Client: The target is a Knr4/Smi1-like domain-containing protein from Bacteroidota.

Target sequence: MIIELCVVLTYLGHFKYQLNFDLTPMSSFRPSTKGIEELRNFFFQKKIELHPCNSIDITNIEEKFNIVLPQAYKDFLLTMGRDAGAFMRGSSVFYPDILNLQTWANGLLKENGFTVLPLNSFVFWMHQGYQLAFFSLKEGENPPVYFFSEGRGQRDFVKIENSLSDFFVNQLKISGF

Starting minibinder: MKIEEFVEKFKEIQKEYGGPPIIGNPDFSNPEDVVKFVERFLKRYEKLKSEGSEEFAKKVKKLYKEYKA

This is the structural model for those sequences.
């Protein structure tokens, strides 16, 4: 009878039994995508607090759009999908903003004379209302990243990264952390 | 404010709130292009109101008002 109470209390949000209250500095979630794991470890060493999505948030995205997200994107969301401090602060890339990006991206493209995104596209990032990035839902679990920017006479989407994880790693490199 | 100072201050705001290498940036060697870019951004922001851009938009709007003053 007493054993059940200890297990329940442990599940109610205290690692009291394992820890001296502040000794779990790294999330138990380990990203399977190497580049995302590297980002998590870097921010942990810099003492940057990351705010992940949970599985419900991922389900909400997948149900809203009737899709299955690639693993690299789920790893990003489960690592820092709600907030990453100053990292990417000027971009629309965090939950819940990401729920609006398809609508905002289509608006930008329409203003620039495009009609639609390619079939199976998912816009995961926009920057300040004039740039967007997307991947194909049909190009694997760590898909290439395609890009559009207003103001450069761009007529086609350009592949800017060979993988989604490389996109996020490159964001770190250019951000001056 | 002179246009050259406006451009430099806008670059500083953009750096603070920057994302990836931005292939679509205005031509910073052409200050008039930067002014037009800012005007277009502020007009679009009023329509779309992205939460991710709110603080950037406030700073850019303040800078633009100072330039036009």

Consultant: Every structure and binding effect discussed here is inferred by computation, not observed.

Client: The first step is F37W, in the binder's second helix. What does F37 touch?

Consultant: The starting design has no reliable pose, so its contacts are unknown and comparisons with it are tentative. The mutant is predicted to bind more weakly. It has no reliable pose either, so the start remains the working design.

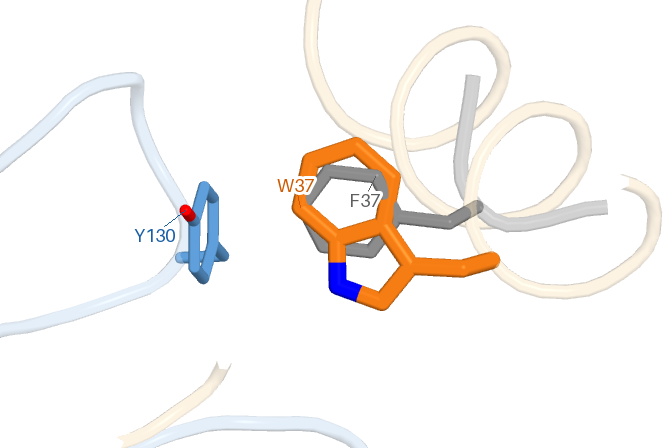
F37W near target Y130, with the old side chain gray, the new one orange and target residues blue. The close-ups each come from a single predicted structure, whose polar contacts are dashed; the text counts only contacts that most of the models share.

Client: What about Q14L in the first helix, with P20L in the following loop?

Consultant: The pair is predicted to destabilize the complex and is dropped. Both add hydrophobic surface, but no identifiable contacts explain the result.

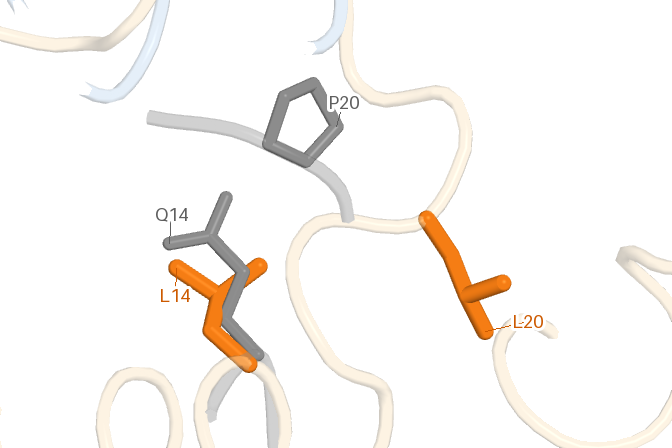
Q14L and P20L, with the old binder overlaid on the new pose and no target residue close enough to draw.

Client: And Y17L in that loop, with F56K in the third helix?

Consultant: This version is predicted to bind more weakly. Two aromatic rings go at once, and with the pose unresolved, neither loss can be singled out.

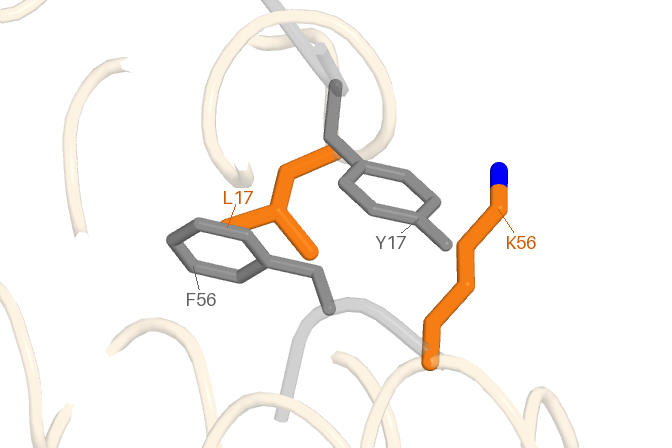
Y17L and F56K, with the old binder overlaid on the new pose and no target residue close enough to draw.

Client: Suppose F56K comes with the loop mutation N25L instead?

Consultant: Weaker binding is predicted again. F56K is common to both pairs, but it never appears alone, so its role is uncertain.

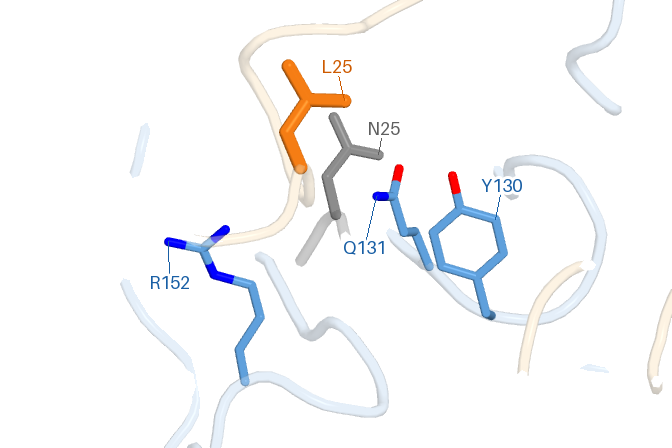
N25L near target Y130, Q131 and R152.

Client: How do E16Q and G18Q fare, around the end of the first helix?

Consultant: They are predicted to destabilize the complex. One removes a charge and the other a flexible glycine, but the pose is too uncertain to show which matters.

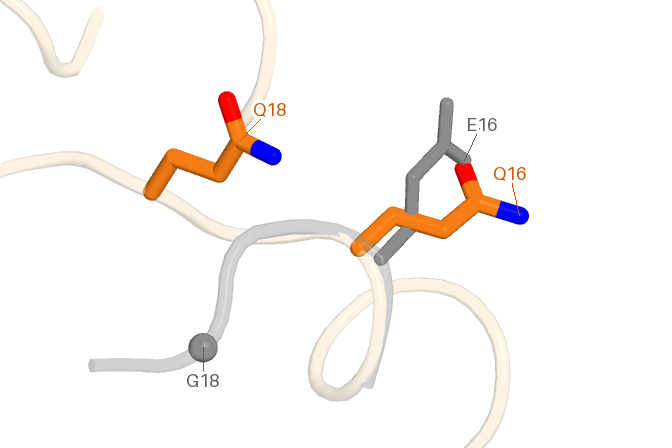
E16Q and G18Q, with the old binder overlaid on the new pose and no target residue close enough to draw.

Client: What does G52Y do, early in the third helix?

Consultant: With a large ring in place of glycine, the design is predicted to bind more weakly. There are no dependable contacts to say why.

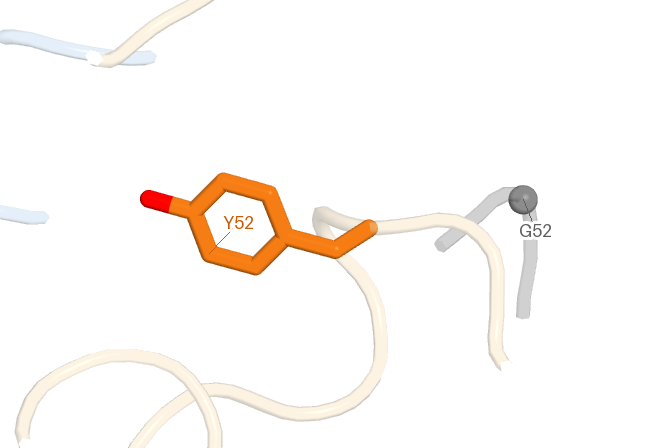
G52Y, with the old binder overlaid on the new pose and no target residue close enough to draw.

Client: And Y17S by itself?

Consultant: It is predicted to destabilize the complex. This suggests the tyrosine contributes something a small polar residue cannot, though its partners are unresolved.

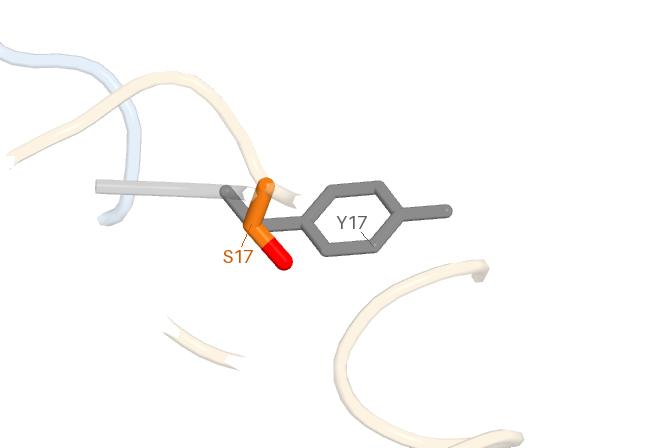
Y17S, with the old binder overlaid on the new pose and no target residue close enough to draw.

Client: What about S50Y, in the loop before the third helix?

Consultant: Predicted binding is about the same. The added ring produces no settled pose and is not kept.

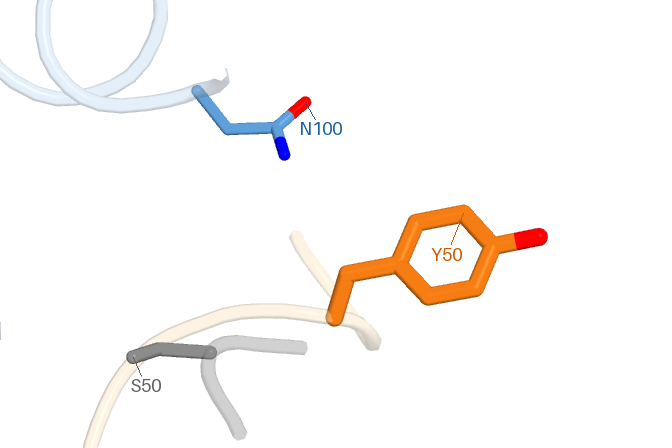
S50Y near target N100, with the old binder overlaid on the new pose.

Client: Does R40Q, in the second helix, change anything?

Consultant: It is predicted to bind more weakly. The lost positive charge may matter, but no trustworthy pose confirms that.

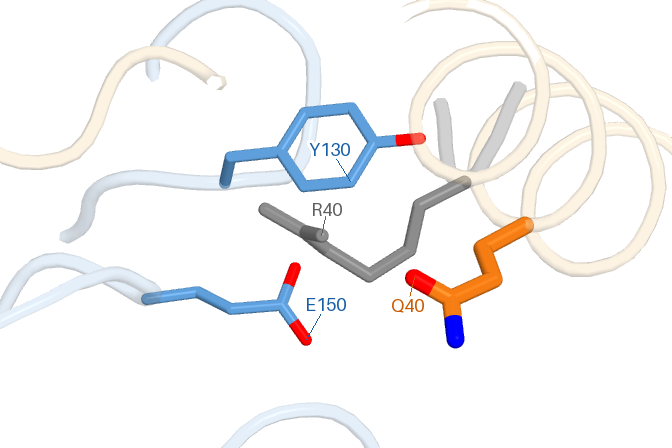
R40Q near target Y130 and E150.

Client: What if S50Y is paired with P21L, in the first loop?

Consultant: The predicted stability of the complex is essentially unchanged, and the pose stays uncertain. The working design is still the starting sequence.

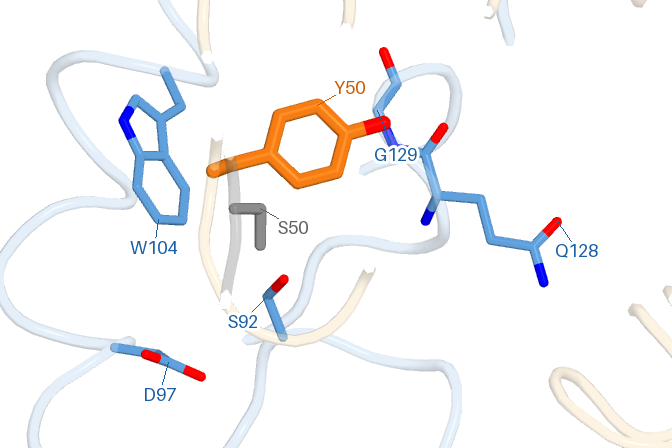
S50Y near target S92, D97, W104, Q128 and G129.

Client: Next come P20D and N25G, both in the first loop.

Consultant: Neither original residue has known contacts. The pair is predicted to bind far more tightly and becomes the working design, now with a definable interface. D20 makes no lasting target contact, while G25 only grazes target Y130, S149, E150 and R152. Replacing proline and adding glycine may free the loop to fit the target, whereas the earlier leucines at these positions added greasy bulk. Neither mutation can take the credit alone.

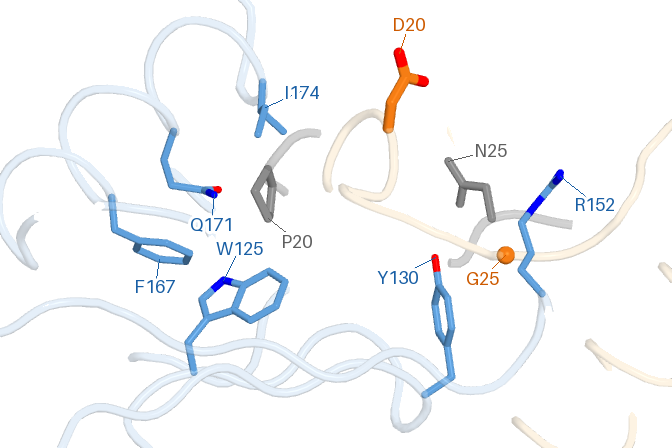
P20D and N25G with target W125, Y130, R152, F167, Q171 and I174.

Client: What happens with L48A, near the end of the second helix?

Consultant: L48 rests against target W104. The mutation is predicted to destabilize the complex greatly and is discarded. Alanine still meets W104, but binder S50 loses its hydrogen bond to target D97, binder E51 leaves target P96, and binder G52 loses its backbone bond to target G90. A longer side chain may be needed to hold this stretch in position.

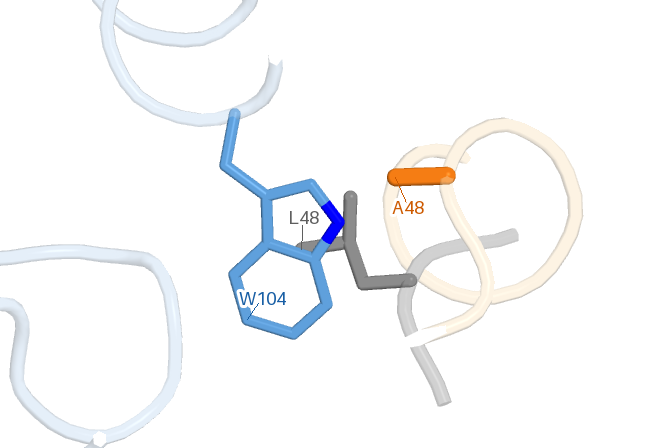
L48A beside target W104.

Client: And Y17L alone, on this working design?

Consultant: Y17 lies against target R89 and G90, and its backbone hydrogen-bonds to target Q128. The mutant is predicted to bind much more weakly, so tyrosine stays. Leucine keeps the backbone bond but loses the packing, and binder E51 and G52 lose their contacts with target P96 and G90. New contacts from binder Q14, P26 and F37 do not compensate. A flat ring probably covers the arginine and glycine better than leucine or serine can.

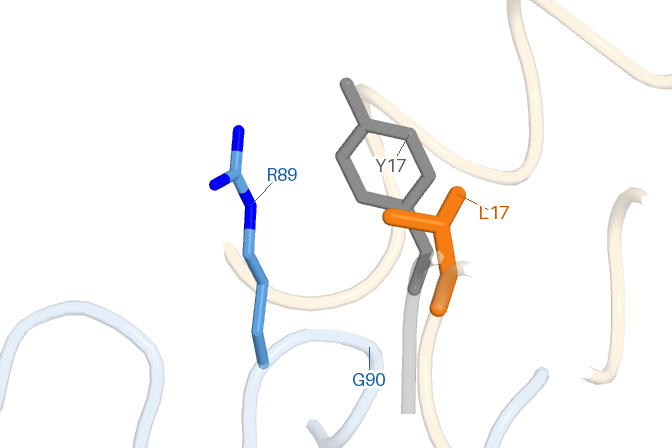
Y17L beside target R89 and G90.

Client: How about L48Q?

Consultant: Here the leucine against target W104 gives way to a polar residue, and the design is predicted to bind more tightly. The mutation joins the working design. Glutamine still packs against W104, and binder G24 and G25 gain backbone hydrogen bonds to target R152, although binder I22 leaves target F147. Taken with alanine, this suggests that reach matters more than hydrophobicity here. Why the distant loop shifts is unclear.

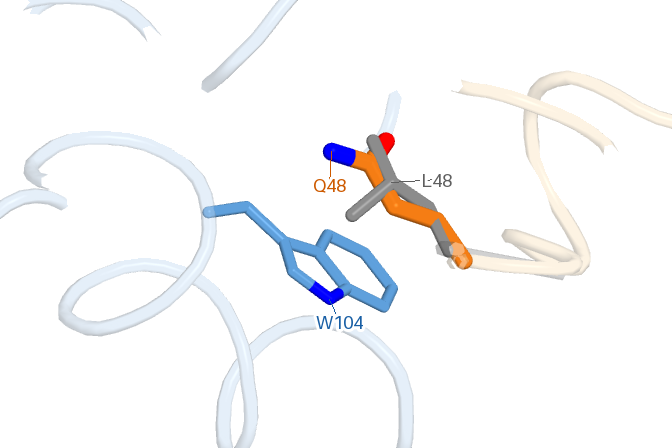
L48Q beside target W104.

Client: What does I23E do in the first loop?

Consultant: I23 only brushes target Q131, F147, S149, R152 and G153. The mutation is predicted to stabilize the complex and is carried forward. E23 has just slight contact with Q131 and R152, but its neighbors rearrange. Binder G19 hydrogen-bonds through its backbone to target H127, binder D20 bonds to target Q131, and binder P21 settles against target W125. Meanwhile, binder G24 and G25 give up backbone bonds to target R152, and G25 another to E150. An acid may suit the vicinity of R152, but no salt bridge appears, so the benefit may come from reseating the loop.

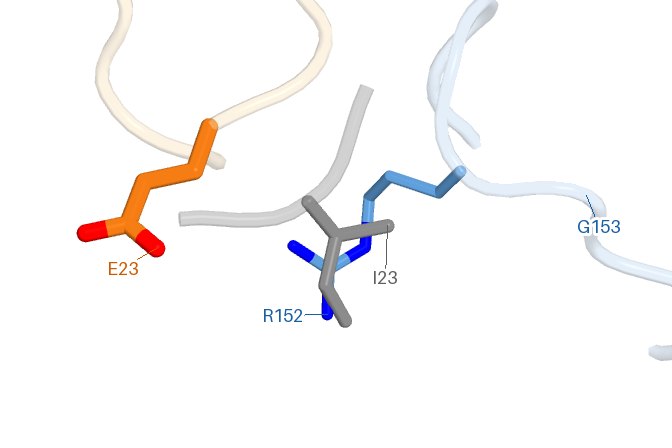
I23E beside target R152 and G153.

Client: And E16R together with S50G?

Consultant: E16 skims target R89, while S50 hydrogen-bonds to target S92 and D97 and sits against W104. Far weaker binding is predicted, and the pair is set aside. R16 has no consistent contact, and G50 hardly reaches D97 or W104. Binder I22 also loses packing on target Q131 and S149, and its backbone bond moves from R152 to Q131. Losing serine's hydroxyl is a plausible cause, as is repulsion between R16 and target R89, but this step cannot separate them. The earlier neutral S50Y result, lacking a firm pose, says little about these bonds.

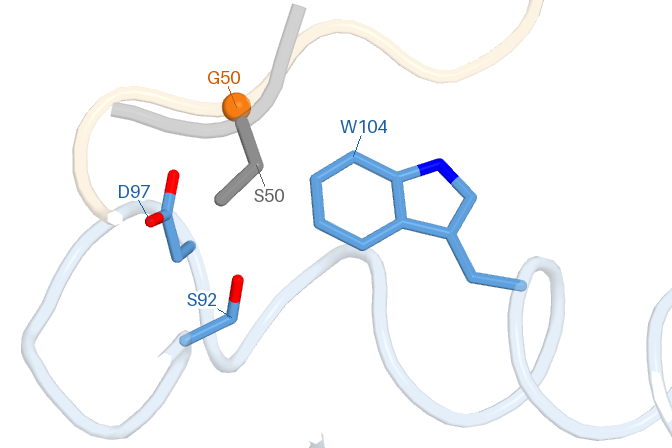
S50G beside target S92, D97 and W104.

Client: What about R44Y, in the second helix?

Consultant: R44 forms salt bridges with target E111 and E150 and hydrogen-bonds to the backbone of G129. The mutation is predicted to destabilize the complex, so arginine stays. The pose shifts, with tyrosine bonding to target S92 and packing against W104, M126, Q128 and G129. Binder Q14, I22 and R40 gain contacts, but binder Y17 loses its hold on target G90 and Q128, and binder D20 its bond to Q131. The extra packing apparently cannot replace a positive charge between two acids.

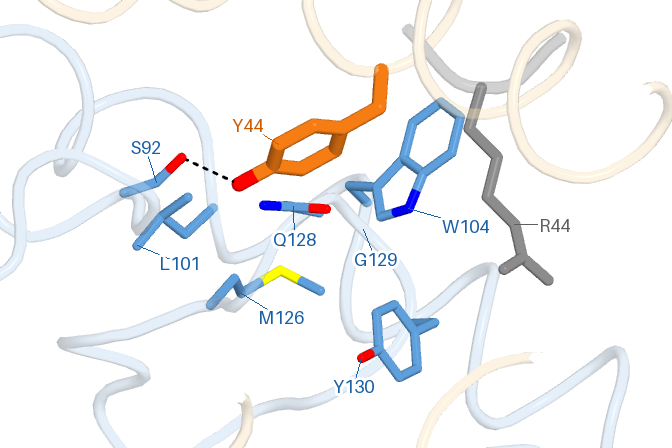
R44Y with target S92, L101, W104, M126, Q128, G129 and Y130.

Client: Which design comes out best overall?

Consultant: The one carrying P20D, I23E, N25G and L48Q. It has a confidently modelled interface and is predicted to bind far more tightly than the start.

Final sequence: MKIEEFVEKFKEIQKEYGGDPIEGGPDFSNPEDVVKFVERFLKRYEKQKSEGSEEFAKKVKKLYKEYKA

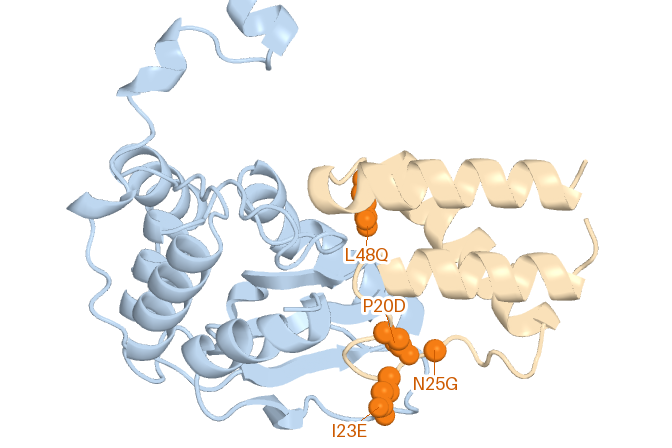
The final complex, with the target pale blue, the binder pale orange and side chains that differ from the start as orange spheres.

Client: So what does this target want from a binder?

Consultant: In the binder's first loop, the predictions favor an aromatic residue at 17 against target R89 and G90, acids at 20 and 23, and glycine at 25. D20 hydrogen-bonds to target Y130 and Q131. Binder P21 and I22 supply nonpolar packing, P21 against target W125, H127 and I174, and I22 against a patch including W125, F147 and I160.

In the second helix, they favor arginines at 40 and 44 for target E150, with R44 also reaching E111, and a side chain as long as glutamine at 48 against target W104. Binder F37 covers target Y130, while binder F41 and F56 meet target Q128. Binder S50 bonds to target S92 and D97, and the backbones of binder E51 and G52 also engage D97.

The predictions argue against shrinking 17 or 48, neutralizing 40 or 44, enlarging 37 or 52, and combining E16R with S50G, though the evidence at 37, 40 and 52 comes from uncertain poses.